Interviewer: The target is a host attachment protein from Bacteroidota, or possibly one domain of it, and the binder is a 64-residue minibinder.

Target sequence: MRKRVGIWLDFNEANIIELGAGGKKDVKITTVPSGIEHYHPKGGARSKTPYGPMDQMSEKTYLERRKAQEKAYFKKLMEAVKDADDLFIFGPAEAREGLEKAIRANNNFRPRLWGSERVDYITQNQKVAKVRDFFSERNIF

Starting binder: QSYYYSRERQEAVDDGINKLADEDEDAQDFFYPMSFKQYNDFLKEVLNSDDLYEAQKKYVKKYA

Folding the sequences together gives this model.
Amino acid sequence: MRKRVGIWLDFNEANIIELGAGGKKDVKITTVPSGIEHYHPKGGARSKTPYGPMDQMSEKTYLERRKAQEKAYFKKLMEAVKDADDLFIFGPAEAREGLEKAIRANNNFRPRLWGSERVDYITQNQKVAKVRDFFSERNIF
Amino acid sequence: QSYYYSRERQEAVDDGINKLADEDEDAQDFFYPMSFKQYNDFLKEVLNSDDLYEAQKKYVKKYA
């Protein structure tokens, strides 16, 4: 039986949706947090930053850290699904395109990426339906 | 506040689906095979209801 996996992702988390052989009810969902920090200049009262006009982190330092965190996030997702046979990814444009690029740059990534689709916010049940539709429409079993 | 677009309201519909599917095999057999389009049509019909859970139950009885 082929291992069919869909990933919905944004920059806060991903849902890895694995379709089982047992039909419509046989679905496994794993949530992977992104681990990405969100920049809070001028709003530092919440963080360790002292209350005042000066923030502790420069924009340059934040952008470098953010880029490394995004790269680590995509690597974590690719590792989590490395044993899949067939892969579908979907979600908001920026995160999805980043993962797609990371996948295409890795010649050793085993899963076959069948499609990449932009979607805005949808519920967990809608995500499952989307994954099921994608593989069913293409007769990938 | 716009209930029509609220993430919390859409999650409440999802929770209601899961509850119905756990309680009733006919509801489970109705919701699980729905395509993404059918799911969206379902949401459009129930999201503006005064009583979400009752609207969901009504929908299942009407179309199941």
């Amino acid at each position: 039986m082929r291992k069919r996996v869909g990933i919905w992702l944004d920059f806060n988390e991903a849902n890895i949706i694995e379709l089982g052989a047992g039909g419509k009810k046989d679905v496994k969902i794993t949530t992977v947090p992104s681990g990405i920090e969100h920049y809070h200049p001028k709003g530092g009262a919440r963080s360790k930053t002292p209350y005042g006009p000066m923030d502790q982190m420069s924009e340059k330092t934040y952008l470098e850290r953010r880029k490394a965190q995004e790269k680590a996030y995509f690597k974590k997702l690719m590792e989590a699904v490395k044993d899949a046979d067939d892969l579908f990814i979907f979600g908001p444009a920026e995160a999805r395109e980043g993962l797609e690029k990371a996948i295409r740059a890795n010649n050793n990534f085993r899963p076959r990426l069948w499609g990449s689709e932009r979607v805005d916010y949808i519920t967990q049940n809608q995500k499952v339906a989307k994954v099921r539709d994608f593989f069913s429409e293409r007769n990938i079993f | 506040q716009s209930y029509y677009y609220s993430r919390e309201r859409q999650e409440a519909v999802d929770d209601g689906i899961n509850k119905l599917a756990d309680e009733d095999e006919d509801a489970q057999d109705f919701f699980y095979p729905m395509s993404f389009k059918q799911y969206n049509d379902f949401l459009k019909e129930v999201l503006n209801s005064d009583d979400l859970y009752e609207a969901q139950k009504k929908y299942v009885k009407k179309y199941a």

Where do they meet?

Designer: The site takes in the target's loop from Tyr121 to Thr123, the following helix through Asp133, and Lys24 and Lys25 in another target loop. Every structure and every effect on binding here is computed, not measured.

Interviewer: Take the binder swap p.Glu11Tyr as the first step. Gain, loss or no change?

Designer: No real change is predicted. Glu11, in the binder's first helix, hydrogen-bonds to target Tyr121, whereas tyrosine rests against target Thr123. One contact may offset the other, and the starting design stays.

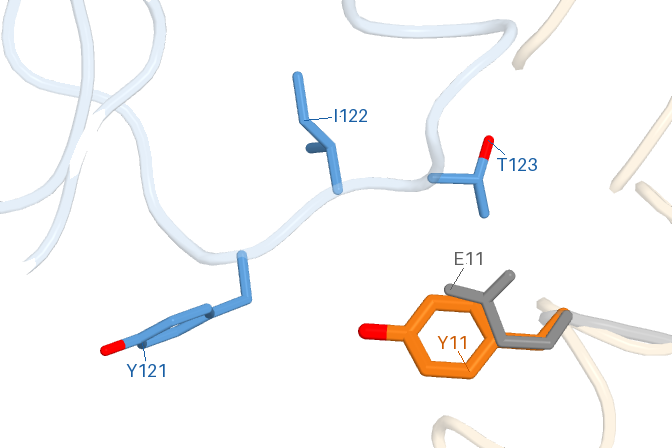
The p.Glu11Tyr swap near target Tyr121, Ile122 and Thr123, with the old side chain gray, the new one orange and target residues blue. In every panel, a dashed line is a polar contact in that particular model; only those that persist from model to model count as bonds in the text.

Interviewer: Does the p.Asn18Glu + p.Phe36Met variant hold the target more tightly?

Designer: Seemingly not; its predicted grip loosens greatly. Binder Asn18 normally hydrogen-bonds to target Asn125, while Phe36, in the third helix, lies against target Ile122, Gln126 and Lys130. The variant cannot be placed reliably on the target. Losing the amide, the broad ring or both could be responsible.

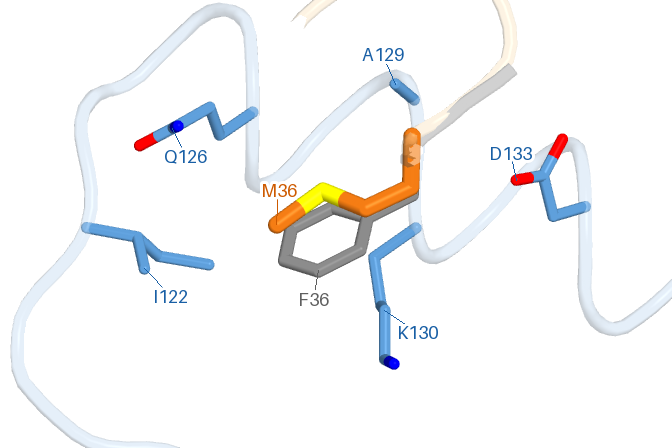
The p.Phe36Met swap with target Ile122, Gln126, Lys130 and Asp133.

Interviewer: Is p.Ser2Asn + p.Pro33Gly a tighter or a looser binder than the best design so far?

Designer: Much tighter in the prediction, so both swaps carry forward. Binder position 2 has no lasting contact either way. Pro33, in the second helix, leans on target Lys24, which glycine only grazes, and binder Tyr39 loses its hydrogen bond to target Asn125. The contacts don't explain the gain, though removing a rigid proline might let the backbone settle better.

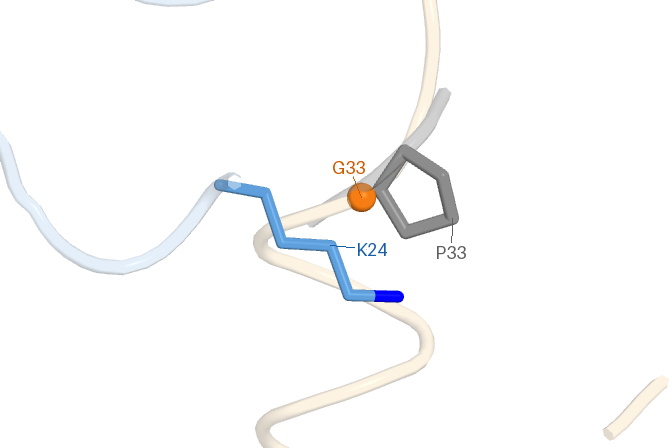
The p.Pro33Gly swap beside target Lys24.

Interviewer: Would p.Arg7Leu hurt how this binder sticks?

Designer: Yes, it's predicted to hurt. Arg7, in the first helix, lies against target Tyr121, while leucine merely brushes target Ile122. Binder Gln10 and Glu11 also lose hold of that tyrosine, suggesting that the long arginine helps seat this end of the helix.

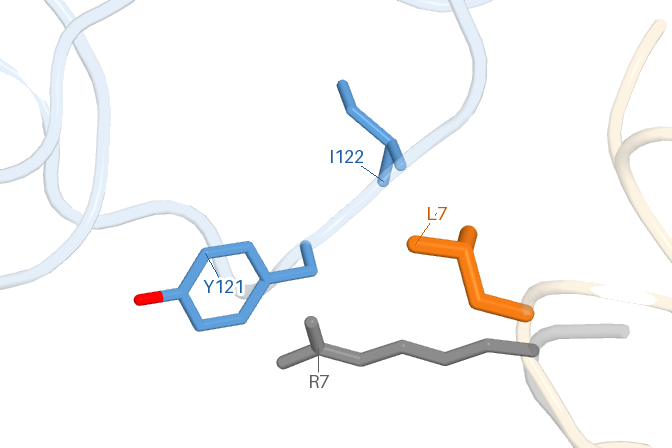
The p.Arg7Leu swap with target Tyr121 and Ile122.

Interviewer: Is p.Asp14Glu + p.Glu25His + p.Tyr32Asn + p.Lys37Asn likely to harm binding?

Designer: Yes, severe harm is predicted. Beforehand, binder Asp14 hydrogen-bonds to target Thr123 and Asn125, and binder Glu25 forms a salt bridge with target Lys25. The backbone of binder Tyr32 bonds to target Arg132, and binder Lys37 skims target Asp133. Afterwards no dependable bound arrangement emerges, and no single swap can be blamed.

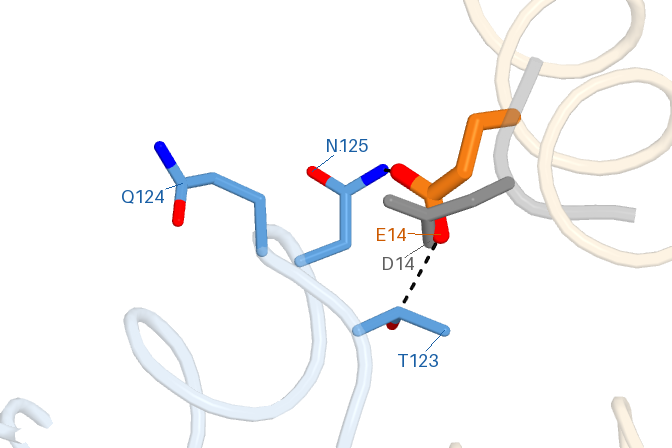
The p.Asp14Glu swap with target Thr123, Gln124 and Asn125.

Interviewer: What does p.Asp14Thr + p.Lys37His do to binding?

Designer: Predicted binding becomes far weaker, again with the binder's placement uncertain. Binder Lys37 has little contact to lose, so I suspect Asp14, whose short carboxylate suits the hydrogen-bond donors at the start of the target helix. Glutamate may reach too far, and threonine lacks the charge. However, both steps also change position 37.

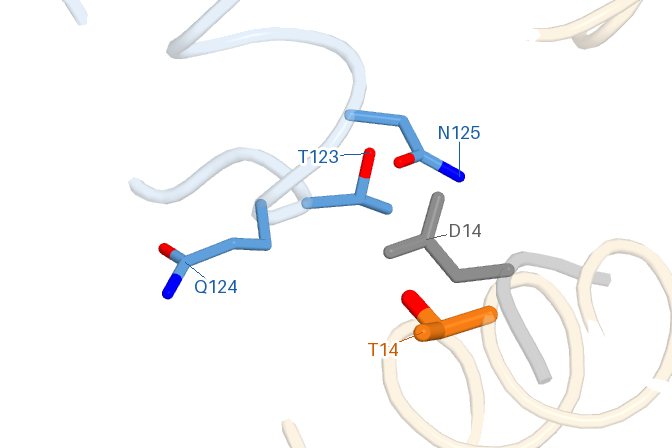
The p.Asp14Thr swap with target Thr123, Gln124 and Asn125.

Interviewer: Gain, loss or no change from p.Tyr39Phe?

Designer: A predicted gain, and it is kept. Either ring, on the binder's third helix, sits against target Asn125 and Gln126. The tyrosine hydroxyl no longer bonds to the target, so removing it may avoid burying an unpaired polar group. Binder Tyr32 also regains contact with target Lys25, as does binder Leu43 with target Gln126.

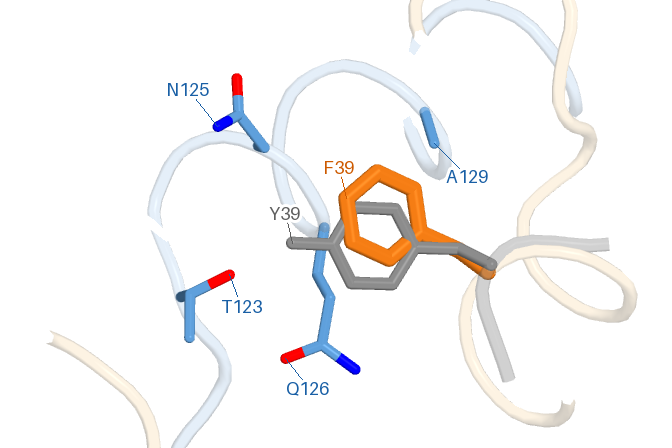
The p.Tyr39Phe swap with target Thr123, Asn125, Gln126 and Ala129.

Interviewer: Does p.Phe39Gln hold on more tightly?

Designer: Seemingly not; the modelled grip loosens. Glutamine still meets target Asn125 and Gln126, but binder Asp14 loses its bond to the backbone of target Gln124, and binder Tyr32 leaves target Lys25. With phenylalanine ahead of both tyrosine and glutamine, this spot appears to prefer a nonpolar ring, despite its polar neighbors.

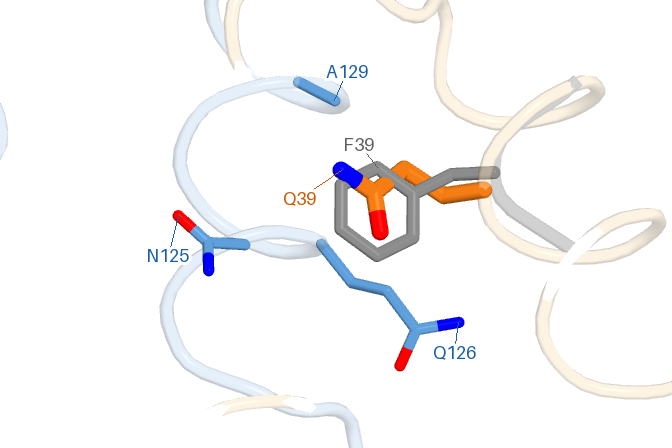
The p.Phe39Gln swap with target Asn125, Gln126 and Ala129.

Interviewer: Against the best design so far, is p.Val13Ile + p.Gln28Glu + p.Phe31Leu + p.Tyr32Leu tighter or looser?

Designer: Tighter, as computed, and all four carry forward. The larger Ile13 reaches target Thr123, and Glu28 turns a hydrogen bond with target Lys25 into a salt bridge. Leu32 gives up tyrosine's contact with that lysine but bonds through its backbone to target Arg132. Position 31 stays off the interface. Binder Gln10 moves to target Ile122 and Thr123, while it and binder Arg7 and Glu11 release target Tyr121. Added packing and charge pairing plausibly help, but no swap is isolated.

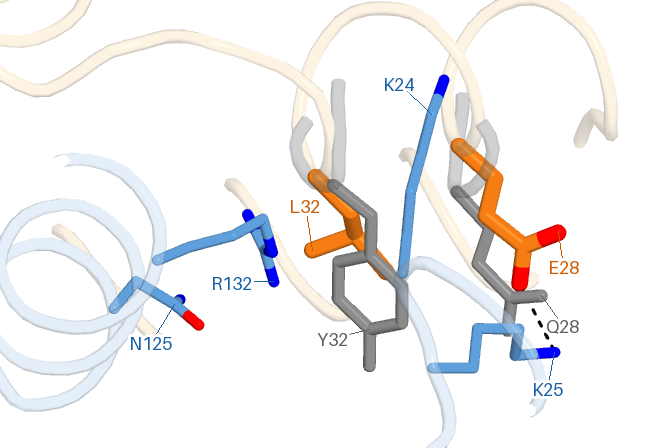
The p.Tyr32Leu + p.Gln28Glu swaps with target Lys24, Lys25, Asn125 and Arg132.

Interviewer: Would p.Leu43Ile hurt the binder's hold?

Designer: Yes, it's expected to. Both side chains, on the third helix, touch target Gln126, so the contacts offer no explanation. Isoleucine branches nearer the backbone and may fit this helical position less comfortably.

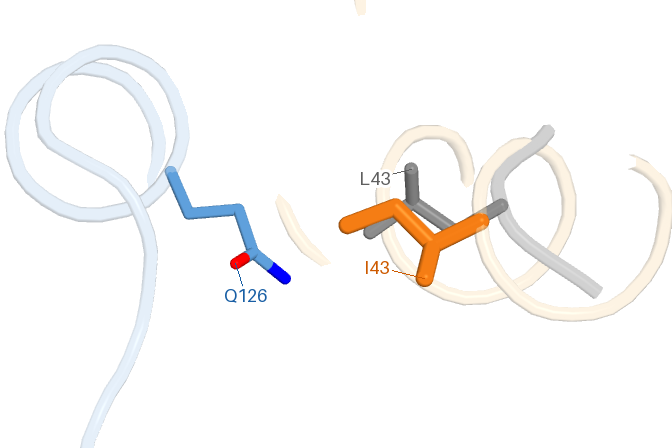
The p.Leu43Ile swap beside target Gln126.

Interviewer: Is p.Leu43Ile + p.Gln56Val likely to be harmful?

Designer: Yes, very harmful in the prediction. Ile43 still touches target Gln126, and position 56, in the binder's fourth helix, has no stable target contact before or after. Since p.Leu43Ile alone costs less, valine seems to add an indirect penalty, perhaps through the binder's fold.

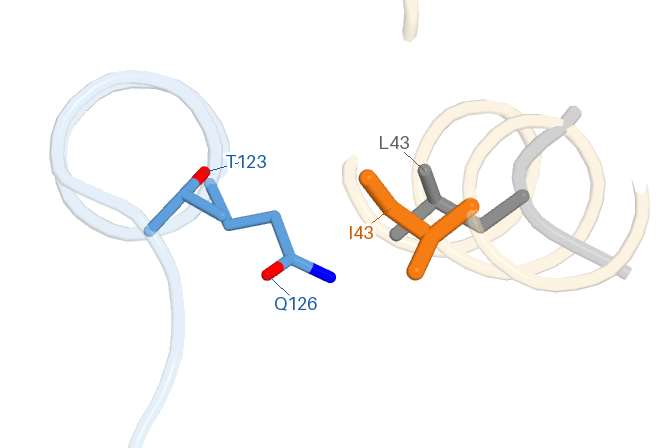
The p.Leu43Ile swap with target Thr123 and Gln126.

Interviewer: What consequence does p.Asn2Tyr + p.Asn18Ser + p.Leu32Asp + p.Met34Val have?

Designer: Modelled binding becomes much weaker, and the binder shifts on the target. The shorter Ser18 loses the hydrogen bond to target Asn125. Asp32 loses the backbone bond to target Arg132 and only grazes target Lys24 and Lys25. Position 34 remains marginal, and position 2 stays clear. The lost bonds may matter, but the swaps' effects can't be separated.

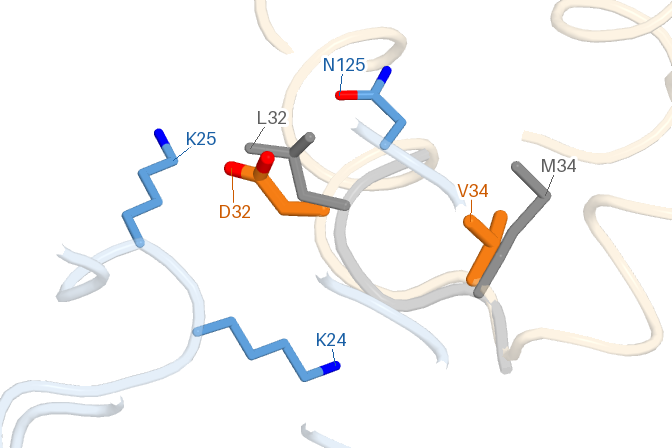
The p.Leu32Asp + p.Met34Val swaps with target Lys24, Lys25 and Asn125.

Interviewer: Gain, loss or no change from p.Tyr3Phe + p.Tyr4Gly + p.Gln10Leu + p.Phe36Ser?

Designer: A computed loss. Binder loop positions 3 and 4 come away from target Tyr121, while position 10 turns toward it, leaving target Ile122 and Thr123. Ser36 adds a hydrogen bond to target Asp133 but forfeits the ring's packing against target Ile122, Gln126 and Lys130. That bond apparently cannot repay the combined losses.

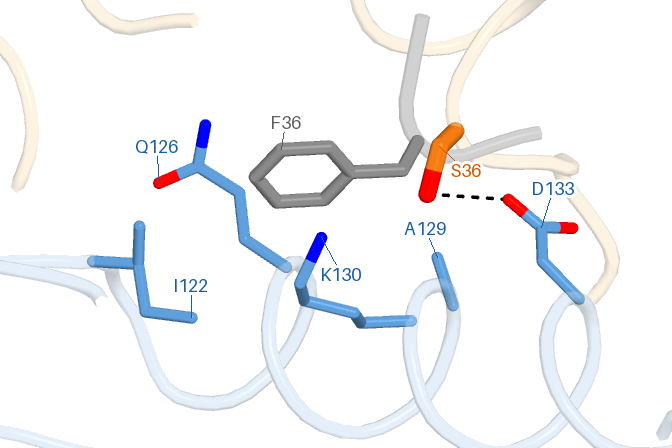
The p.Phe36Ser swap with target Ile122, Gln126, Lys130 and Asp133.

Interviewer: Does p.Met34His grip more tightly?

Designer: Seemingly not; the predicted hold is far looser. Met34, in a binder loop, lightly brushes target Ala129 and Arg132, and histidine brushes only the alanine. Elsewhere some packing is gained, but binder Asn18 loses its bond to target Asn125, and binder Asp14 its packing against target Thr123. The damage therefore looks indirect.

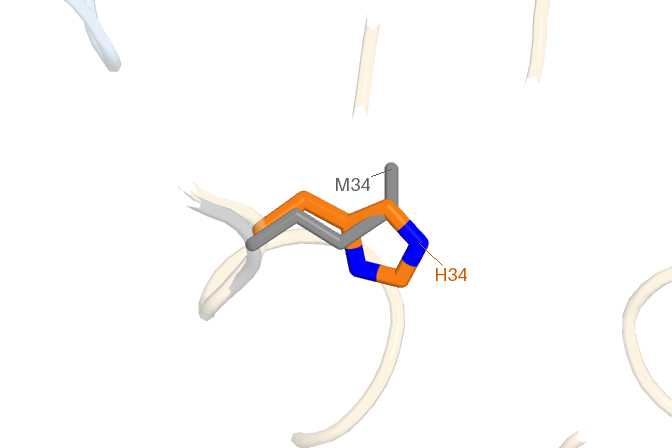
The p.Met34His swap, with no target residue near enough to draw.

Interviewer: Is p.Gln10Leu + p.Gly16Ala tighter or looser than the best design so far?

Designer: Looser, by prediction. Leu10 keeps contact with target Thr123 but trades target Ile122 for Tyr121, and binder Ile13 slips off that threonine. Position 16 has no steady contact either way. Glutamine may seat the first helix better, though the alanine could also contribute.

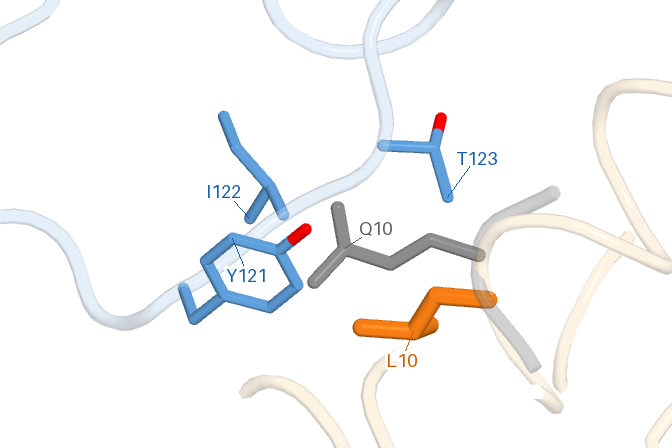
The p.Gln10Leu swap with target Tyr121, Ile122 and Thr123.

Interviewer: Would p.Gly16Ala + p.Met34Phe hurt?

Designer: Yes, it's predicted to. Ala16 remains away from the target. Phe34 gains a backbone bond to target Arg132, yet binder Asn18 again loses target Asn125. That bond disappears in every variant replacing Met34, hinting that methionine supports the binder's shape, although only histidine is tried alone.

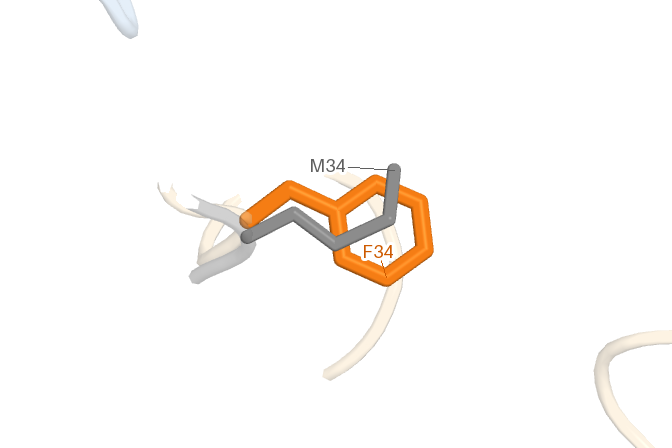
The p.Met34Phe swap, with no target residue near enough to draw.

Interviewer: What does p.Leu43Ser mean for binding?

Designer: It is expected to become far weaker. The small, polar serine loses leucine's contact with target Gln126. The binder's first helix also exchanges contacts at target Ile122 and Thr123 for ones at Tyr121. Taken with the isoleucine result, this suggests that both nonpolar bulk and shape matter here.

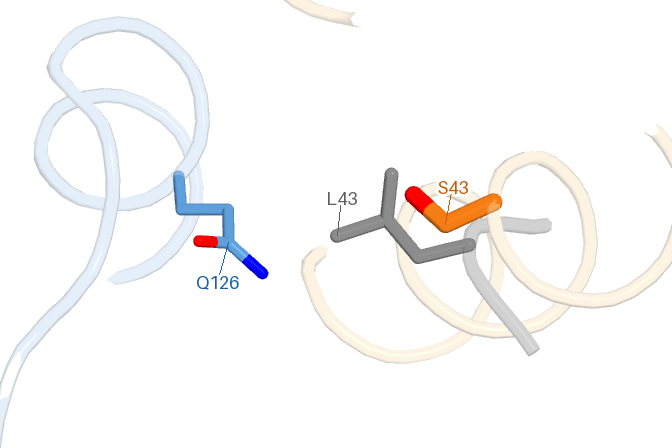
The p.Leu43Ser swap beside target Gln126.

Interviewer: Which design is best overall?

Designer: The one carrying p.Ser2Asn + p.Val13Ile + p.Gln28Glu + p.Phe31Leu + p.Tyr32Leu + p.Pro33Gly + p.Tyr39Phe. It is predicted to bind far better than the start, with a confidently modelled interface.

Its sequence is: QNYYYSRERQEAIDDGINKLADEDEDAEDFLLGMSFKQFNDFLKEVLNSDDLYEAQKKYVKKYA

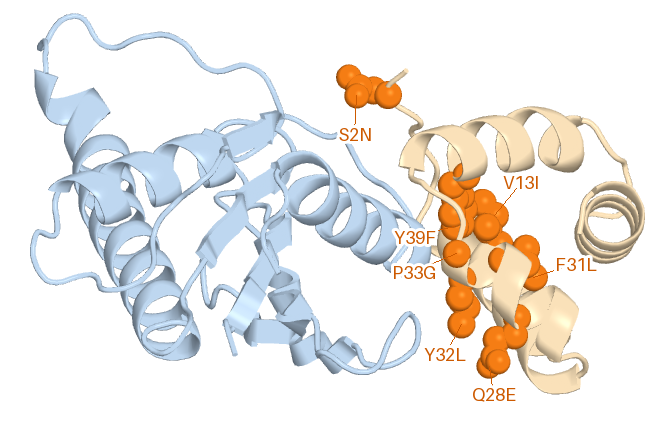
The whole final complex, with the target pale blue, the binder pale orange and side chains that differ from the start as orange spheres.

Interviewer: So what does this target want from a binder?

Designer: The predictions favor a polar anchor flanked by nonpolar packing. The anchor is binder Asp14, a short acid bonding to target Thr123, Gln124 and Asn125, helped by the amide of binder Asn18. Around target Gln126 sit the binder's Phe36 and Phe39 rings, Leu43 and a hydrogen-bonding Asn40. Single swaps support the choices at 39 and 43, while the evidence for 14, 18 and 36 comes from combined swaps.

At the edges, the favored design sets binder Gln10 and Ile13 against target Thr123, and the acidic Glu28 and Asp29 against target Lys25 and Lys24. Binder Arg7 pairs with target Glu13, and Gly33 comes together with Asn2. The predictions argue against polar groups at binder position 39, serine or isoleucine at 43, leucine at 7, and replacing Met34, which seems to matter even though it hardly meets the target.